Mutating a minibinder against PTS sugar transporter subunit IIA

The target is PTS sugar transporter subunit IIA from Myxococcia.

Target sequence: MRIVDLMSEALVIPDLQGVTRDEVLGELVSCIVAATPSIDASLAFRVFQERERIGSTGVGQGLAIPHARLPSLDTAVACFARSRAGVEFKALDGQPTHLFLALLAPAGNAGFHLKALARASRMFKDSSFRARLMTCEDAAGLWAALTEKDNALSLQP

Starting binder sequence: MKDKFKSFLKLKPSSDDYYFYLRLMLIVYNDYKGILTEEEIKKLDKEEREIVREAEEAYKEFIKLIKENQ

Every structure and binding effect here is a computer prediction, not a measurement.

1. Would the D31E mutant be a stronger or a weaker candidate for binding the target? Prediction: stronger, it seems. Asp31, in the binder's second helix, forms a salt bridge with the target's Arg51 and hydrogen bonds with His67 and His113. Glu31 gives up the bridge in this model, but keeps both hydrogen bonds and lies against His113, Leu114 and Leu117. Its extra methylene may let it reach nonpolar surface while still serving the histidines. This mutant becomes the parent sequence.

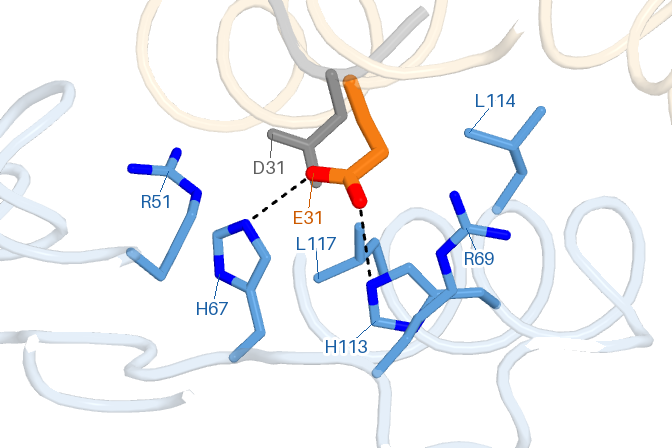
D31E near the target's Arg51, His67, His113, Leu114 and Leu117, with the old side chain gray, the new one orange and target residues blue. Each close-up shows one of several predicted models, with close polar atoms joined by dashes; the text follows the consensus of the predictions, so the two can differ.

2. Does binding rise after R23N, L44G, E48Q and E54P? Prediction: no, it falls steeply. No reliable bound structure emerges, so only the old contacts can guide us. The binder's Leu44 rests on the target's Leu114, while Glu48 and Glu54 pair with Lys115 and Arg122. Losing that packing and both charges could be costly, as could a proline in the fourth helix.

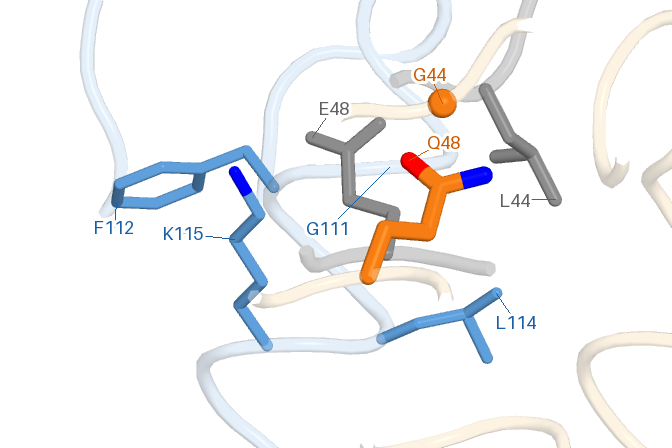
E48Q and L44G beside the target's Gly111, Phe112, Leu114 and Lys115.

3. Do F20M, M25F, V28I and I35N make the binder stick better to the target? Prediction: yes, they improve binding. Met20 keeps most of the phenylalanine's contacts, including the target's Val59 and Leu63. Phe25 settles against Ala118 and Ser121, where methionine only grazed the serine. Ile28 stays on Leu117 and Ala118, and Asn35 makes a backbone hydrogen bond to Arg69. Nearby, the binder's Leu24 gains Leu63 and Ile65, while Glu31 leaves His113 and pairs with Arg51. A closer fit along the second helix is plausible, though no single mutation can take the credit. All four enter the parent sequence.

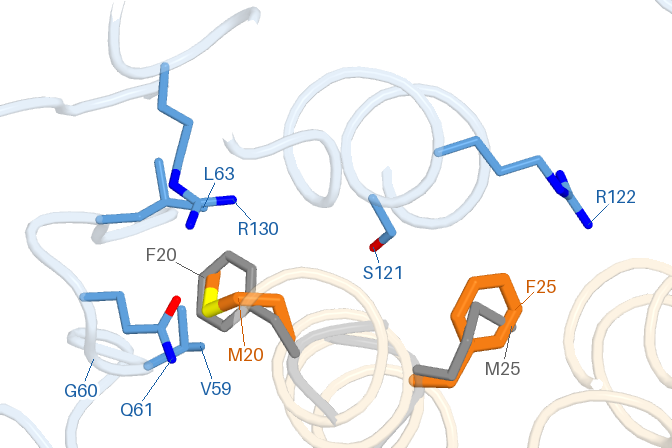
F20M and M25F with the target's Val59, Gln61, Leu63, Ser121 and Arg130.

4. Is a mutant with E31Q, E40Y, L44V and E48Y a stronger or a weaker candidate? Prediction: much weaker, it seems. The complex cannot be modelled with confidence. The three binder glutamates pair with the target's Arg51, Arg69 and Lys115 respectively, and neutral replacements cannot form such salt bridges. Valine also offers less reach toward Leu114. The parent sequence stays.

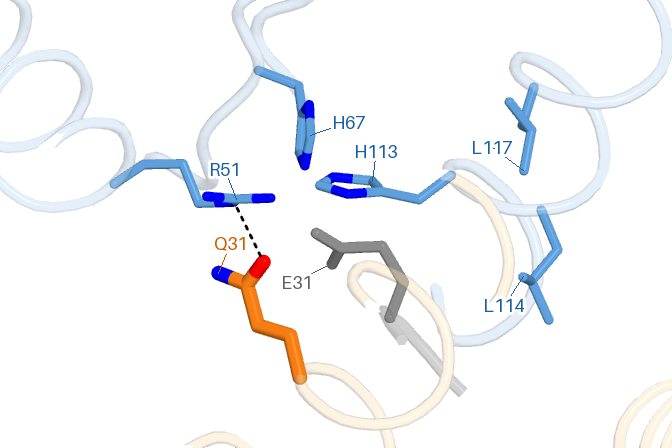
E31Q among the target's Arg51, His67, His113, Leu114 and Leu117.

5. Does binding rise with M1H, D16H, F25D and I28S? Prediction: no, it drops sharply. The binder's Asp25 finds a salt bridge with the target's Lys125, but the phenylalanine's packing on Ala118 and Ser121 is gone. Ser28 only brushes the Leu117 and Ala118 that isoleucine covered, and His16 hardly reaches Gln61. One new ion pair probably cannot repay so much lost nonpolar contact.

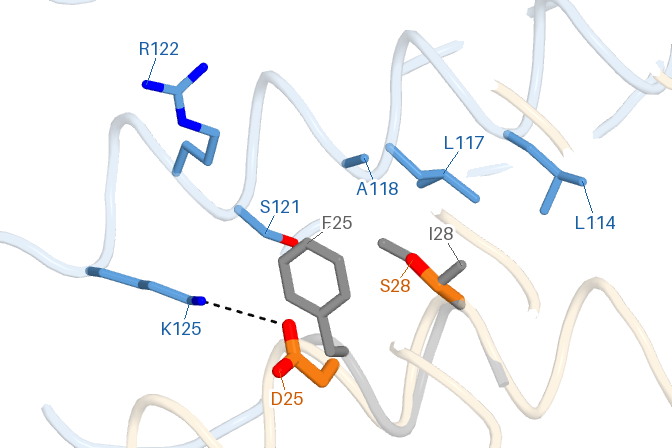
I28S and F25D facing the target's Leu117, Ala118, Ser121 and Lys125.

6. What do you think: does N30F help the binder stick? Prediction: no, binding stays roughly where it was. Position 30 lies in the binder's second helix, but neither asparagine nor phenylalanine makes lasting contact with the target. The ring apparently has nothing to bury itself against, and Asn30 is kept.

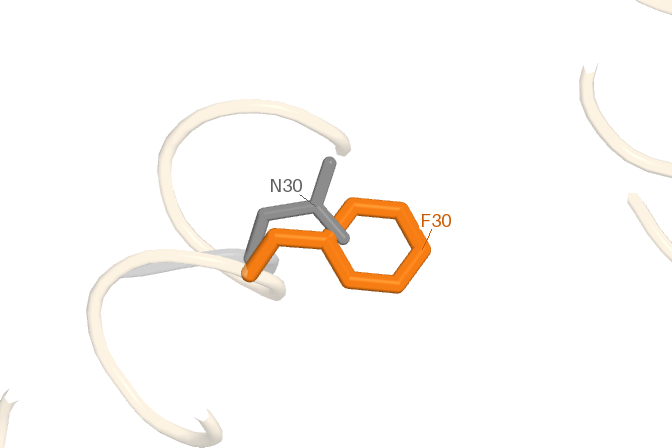
N30F, with no target residue near enough to draw.

7. Would E31D make a stronger or a weaker candidate? Prediction: weaker, it seems. Aspartate makes the same contacts as the binder's glutamate, a salt bridge with the target's Arg51 and a hydrogen bond and packing with His67, so these do not explain the loss. Still, the longer acid has now been favored in two backgrounds, and Glu31 stays.

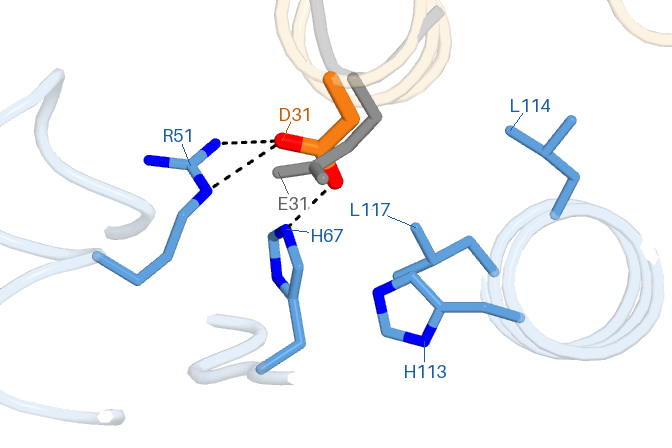
E31D near the target's Arg51, His67 and His113.

8. Does binding rise after L9F? Prediction: no, it stays flat. Leu9, in the binder's first helix, has no steady partner on the target. Phe9 reaches Leu92, and the binder's Arg23 adds a hydrogen bond to Gln61. These additions seem too peripheral to matter, and the mutation is not kept.

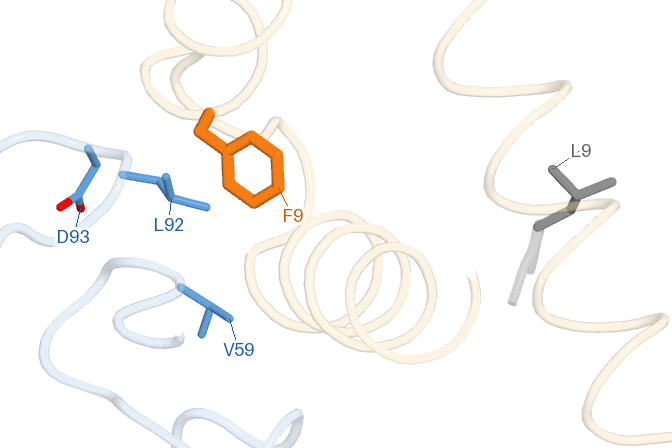
L9F near the target's Val59, Leu92 and Asp93, with the old binder laid onto the new pose.

9. Do D16S, M20H, R23V and E31Y tighten the binder's hold? Prediction: no, they make binding much worse. Ser16 and His20 lose their predecessors' packing on the target's Gln61, and Val23 cannot repeat arginine's hydrogen bond to the Val59 backbone. Tyr31 trades Arg51 and His67 for His113, Leu114 and Leu117, while the binder's Phe25 comes away from Ala118 and Ser121. The damage may be shared among several sites.

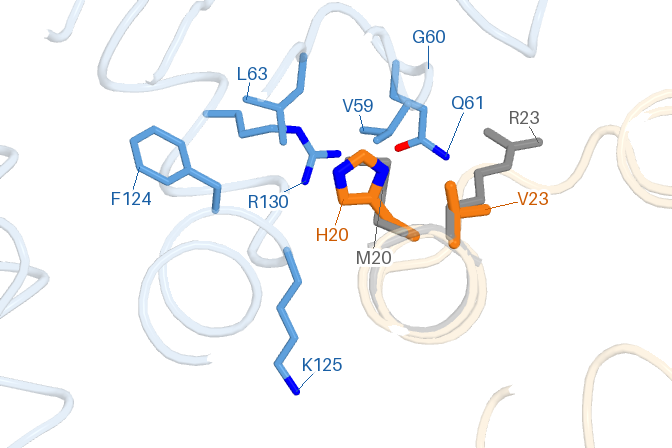
M20H and R23V with the target's Val59, Gln61, Leu63, Lys125 and Arg130.

10. Would M1L, D16S, D45S and V52A give a stronger or a weaker candidate? Prediction: neither; it seems equivalent. None of the four new side chains holds on to the target. Asp16's contact with the target's Gln61 disappears, as do the salt bridges from the binder's Asp45, Glu47 and Glu48 to Lys115. Those bridges may be worth less than they look, perhaps because water competes for the charges. The parent sequence is unchanged.

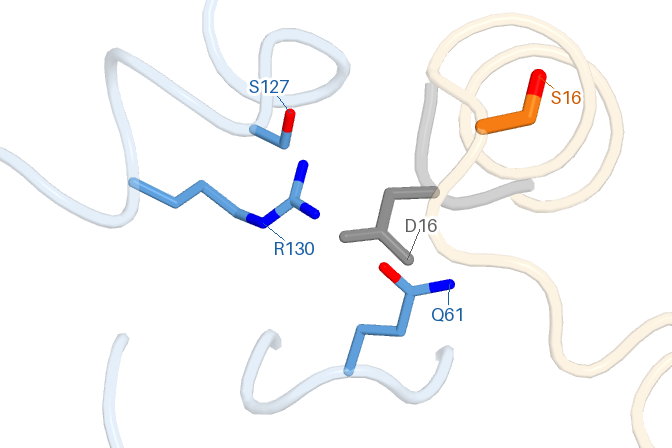
D16S beside the target's Gln61, Ser127 and Arg130.

11. Does L11W raise binding? Prediction: no, it holds about level. Leu11 sits in a binder loop with no steady target contact, and tryptophan finds none either. Extra bulk seems to buy nothing here, so leucine remains.

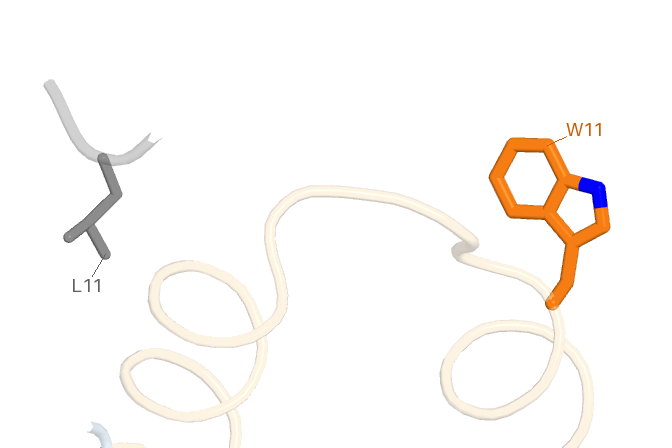
L11W, with the old binder laid onto the new pose and no target residue within drawing range.

12. In your view, does the binder stick better with L24A, E40D, L44Y and I51V? Prediction: no, binding gets worse. The binder's Leu24 nestles among the target's Val59, Leu63, Ile65, Ser121 and Lys125, whereas alanine merely skims Val59 and Ser121. The shorter Asp40 loses Arg69, Tyr44 moves from Leu114 to Gly111, and Val51 exchanges Lys115 for Leu114. The space left at position 24 is a likely contributor, though it is not isolated here.

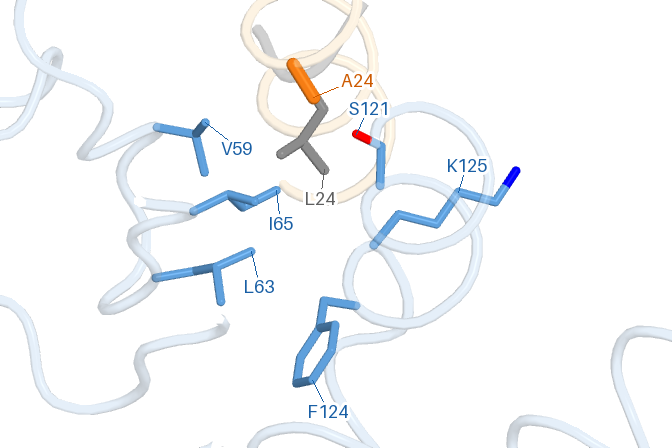
L24A amid the target's Val59, Leu63, Ile65, Ser121 and Lys125.

13. Is the K4P, D16Q, E40R, E48I mutant a stronger or a weaker candidate? Prediction: far weaker, it seems. The binder's Gln16 gains hydrogen bonds to the target's Gln61. But Arg40 puts a positive charge where glutamate paired with Arg69, and makes no lasting contact. Ile48 still rests on Gly111 and Lys115, without a salt bridge. Charge repulsion may be to blame, and Pro4 could also disturb the first helix.

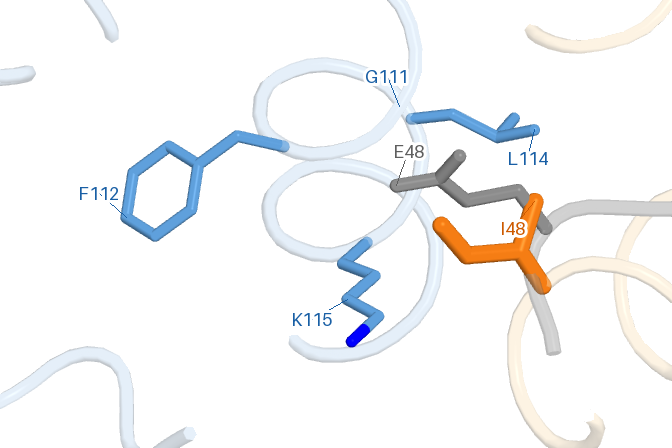
E48I against the target's Gly111, Phe112, Leu114 and Lys115.

14. Does binding rise after I28L, E31M, L36K and I51A? Prediction: no, it falls a long way. There is no trustworthy bound model to inspect. In the parent sequence, Ile28 and Ile51 both touch the target's Ala118, Leu36 rests on Ala110, and Glu31 engages Arg51 and His67. Altering three nonpolar contacts while removing that acid is presumably too much at once.

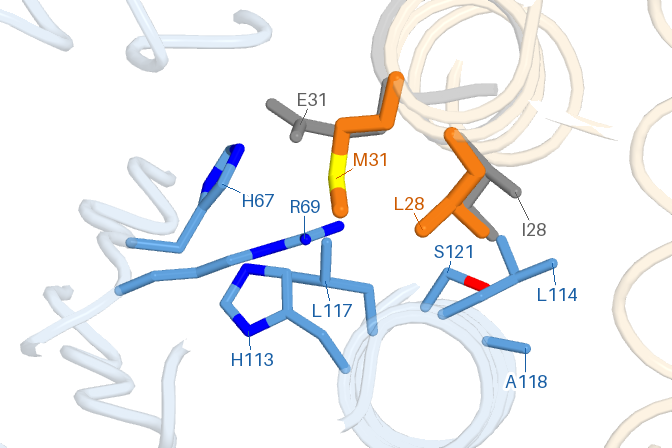
E31M and I28L near the target's His67, His113, Leu117 and Ala118.

15. Does L24K make the binder stick better? Prediction: no, it makes binding far worse. Lysine still touches the target's Val59 and Ser121, but loses leucine's contacts with Leu63, Ile65 and Lys125. The binder's Asp17 also loses its hydrogen bonds to Ser127. This lone mutation shows how sensitive position 24 is, probably because a charge is costly to bury in a greasy patch, especially beside another lysine.

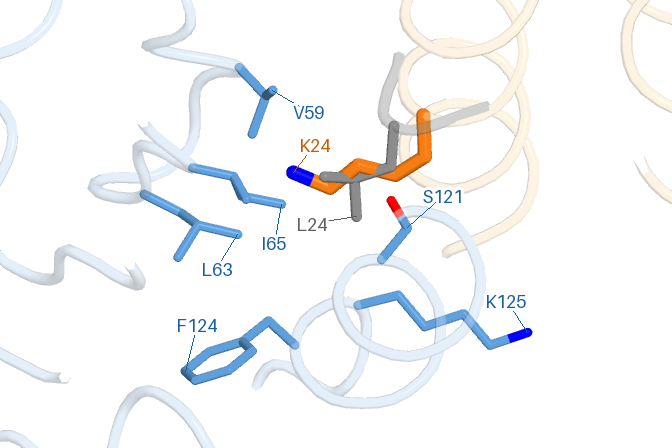
L24K surrounded by the target's Val59, Leu63, Ile65, Ser121 and Lys125.

16. Would L11D, I27F, D45Q and E54D yield a stronger or a weaker candidate? Prediction: much weaker, it seems. Phe27 adds the target's Thr57 to isoleucine's contact with Val59, yet the binder's Leu24 loses Leu63 and Ile65. Asp54 keeps the bridge to Arg122, Gln45 drops the one to Lys115, and Asp11 stays clear of the target. The larger ring may prop the helix away from its seat, though the other mutations could contribute.

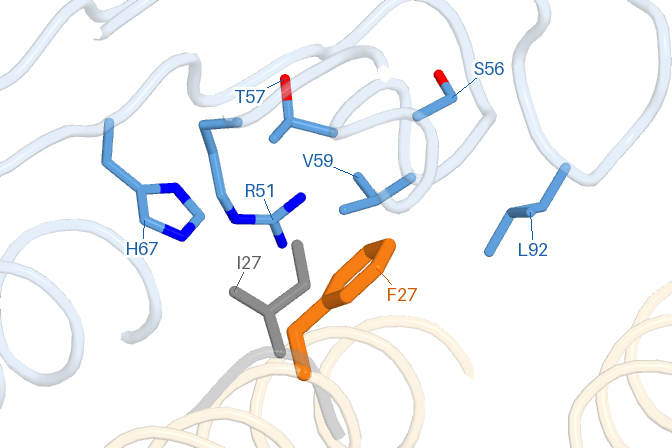
I27F near the target's Arg51, Thr57, Val59 and His67.

17. Does binding rise with M1A, D16K, I28M and L36V? Prediction: no, it falls heavily. The binder's Met28 and Val36 keep their predecessors' partners, the target's Leu117, Ala118 and Ala110, and Lys16 makes a backbone hydrogen bond to Gln61. Elsewhere, Leu24 slips off Leu63 and Phe25 off Ala118. The helix may sit less snugly, but the contacts hardly account for so large a drop.

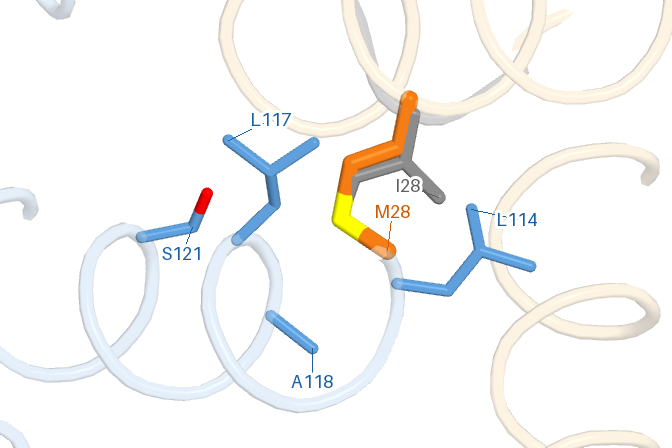
I28M facing the target's Leu114, Leu117, Ala118 and Ser121.

18. Would you expect I51G to help the binder stick? Prediction: no, binding becomes much worse. Ile51, in the binder's fourth helix, lies against the target's Lys115 and Ala118, while glycine scarcely reaches Ala118 and Arg122. Glu40 and Leu44 also lose their hold on the target, despite new backbone bonds from Glu47 and Glu48. Glycine both removes packing and tends to loosen helices, which may unsettle this whole flank.

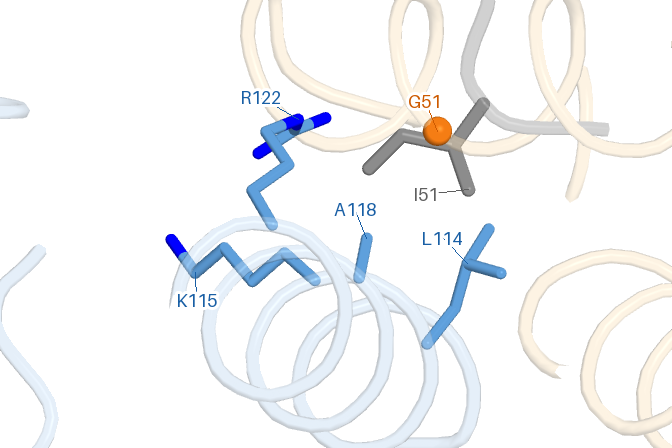
I51G beside the target's Leu114, Lys115, Ala118 and Arg122.

19. Is a mutant with L24V, F25Y, E47Y and E54Q a stronger or a weaker candidate? Prediction: weaker by a wide margin, it seems. The binder's smaller Val24 no longer reaches the target's Leu63 or Lys125, while Tyr25 packs as phenylalanine did. Tyr47 and Gln54 give up salt bridges to Lys115 and Arg122. Poorer filling and lost charge pairing may add together.

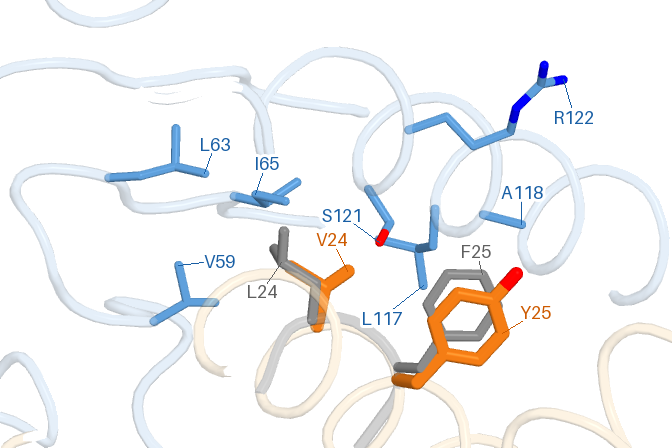
L24V and F25Y with the target's Val59, Leu63, Ile65, Ala118 and Ser121.

The best design overall is mutant 3, which carries F20M, M25F, V28I, D31E and I35N. It has a confidently modelled interface and is predicted to bind better than the starting design.

Final sequence: MKDKFKSFLKLKPSSDDYYMYLRLFLIIYNEYKGNLTEEEIKKLDKEEREIVREAEEAYKEFIKLIKENQ

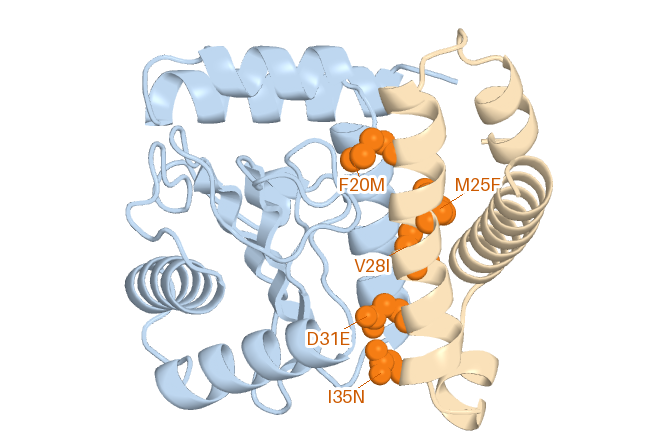
The whole final complex, with the target pale blue, the binder pale orange and side chains that differ from the start as orange spheres.

What, then, does this target want? The predictions favor a nonpolar face on the binder's second helix. Leu24 fills the patch around the target's Val59, Leu63 and Ile65, and every mutant that replaces it fares worse. Met20, Phe25 and Ile28 extend that face across Leu63, Leu117, Ala118 and Ser121, though their support comes only from combined mutations. From the fourth helix, Ile51 supplies hydrophobic bulk against Lys115 and Ala118.

Around this core, the predictions favor glutamate over aspartate at binder position 31, near the target's Arg51 and His67. Glu40, opposite Arg69, and Glu54, opposite Arg122, look worth keeping, although neither is tested alone, while the salt bridges to Lys115 appear more dispensable. The models argue against a positive charge at position 24, glycine at 51 and, less directly, small or polar side chains along the nonpolar face. Larger aromatic residues at positions 9, 11 and 30 bring no predicted gain.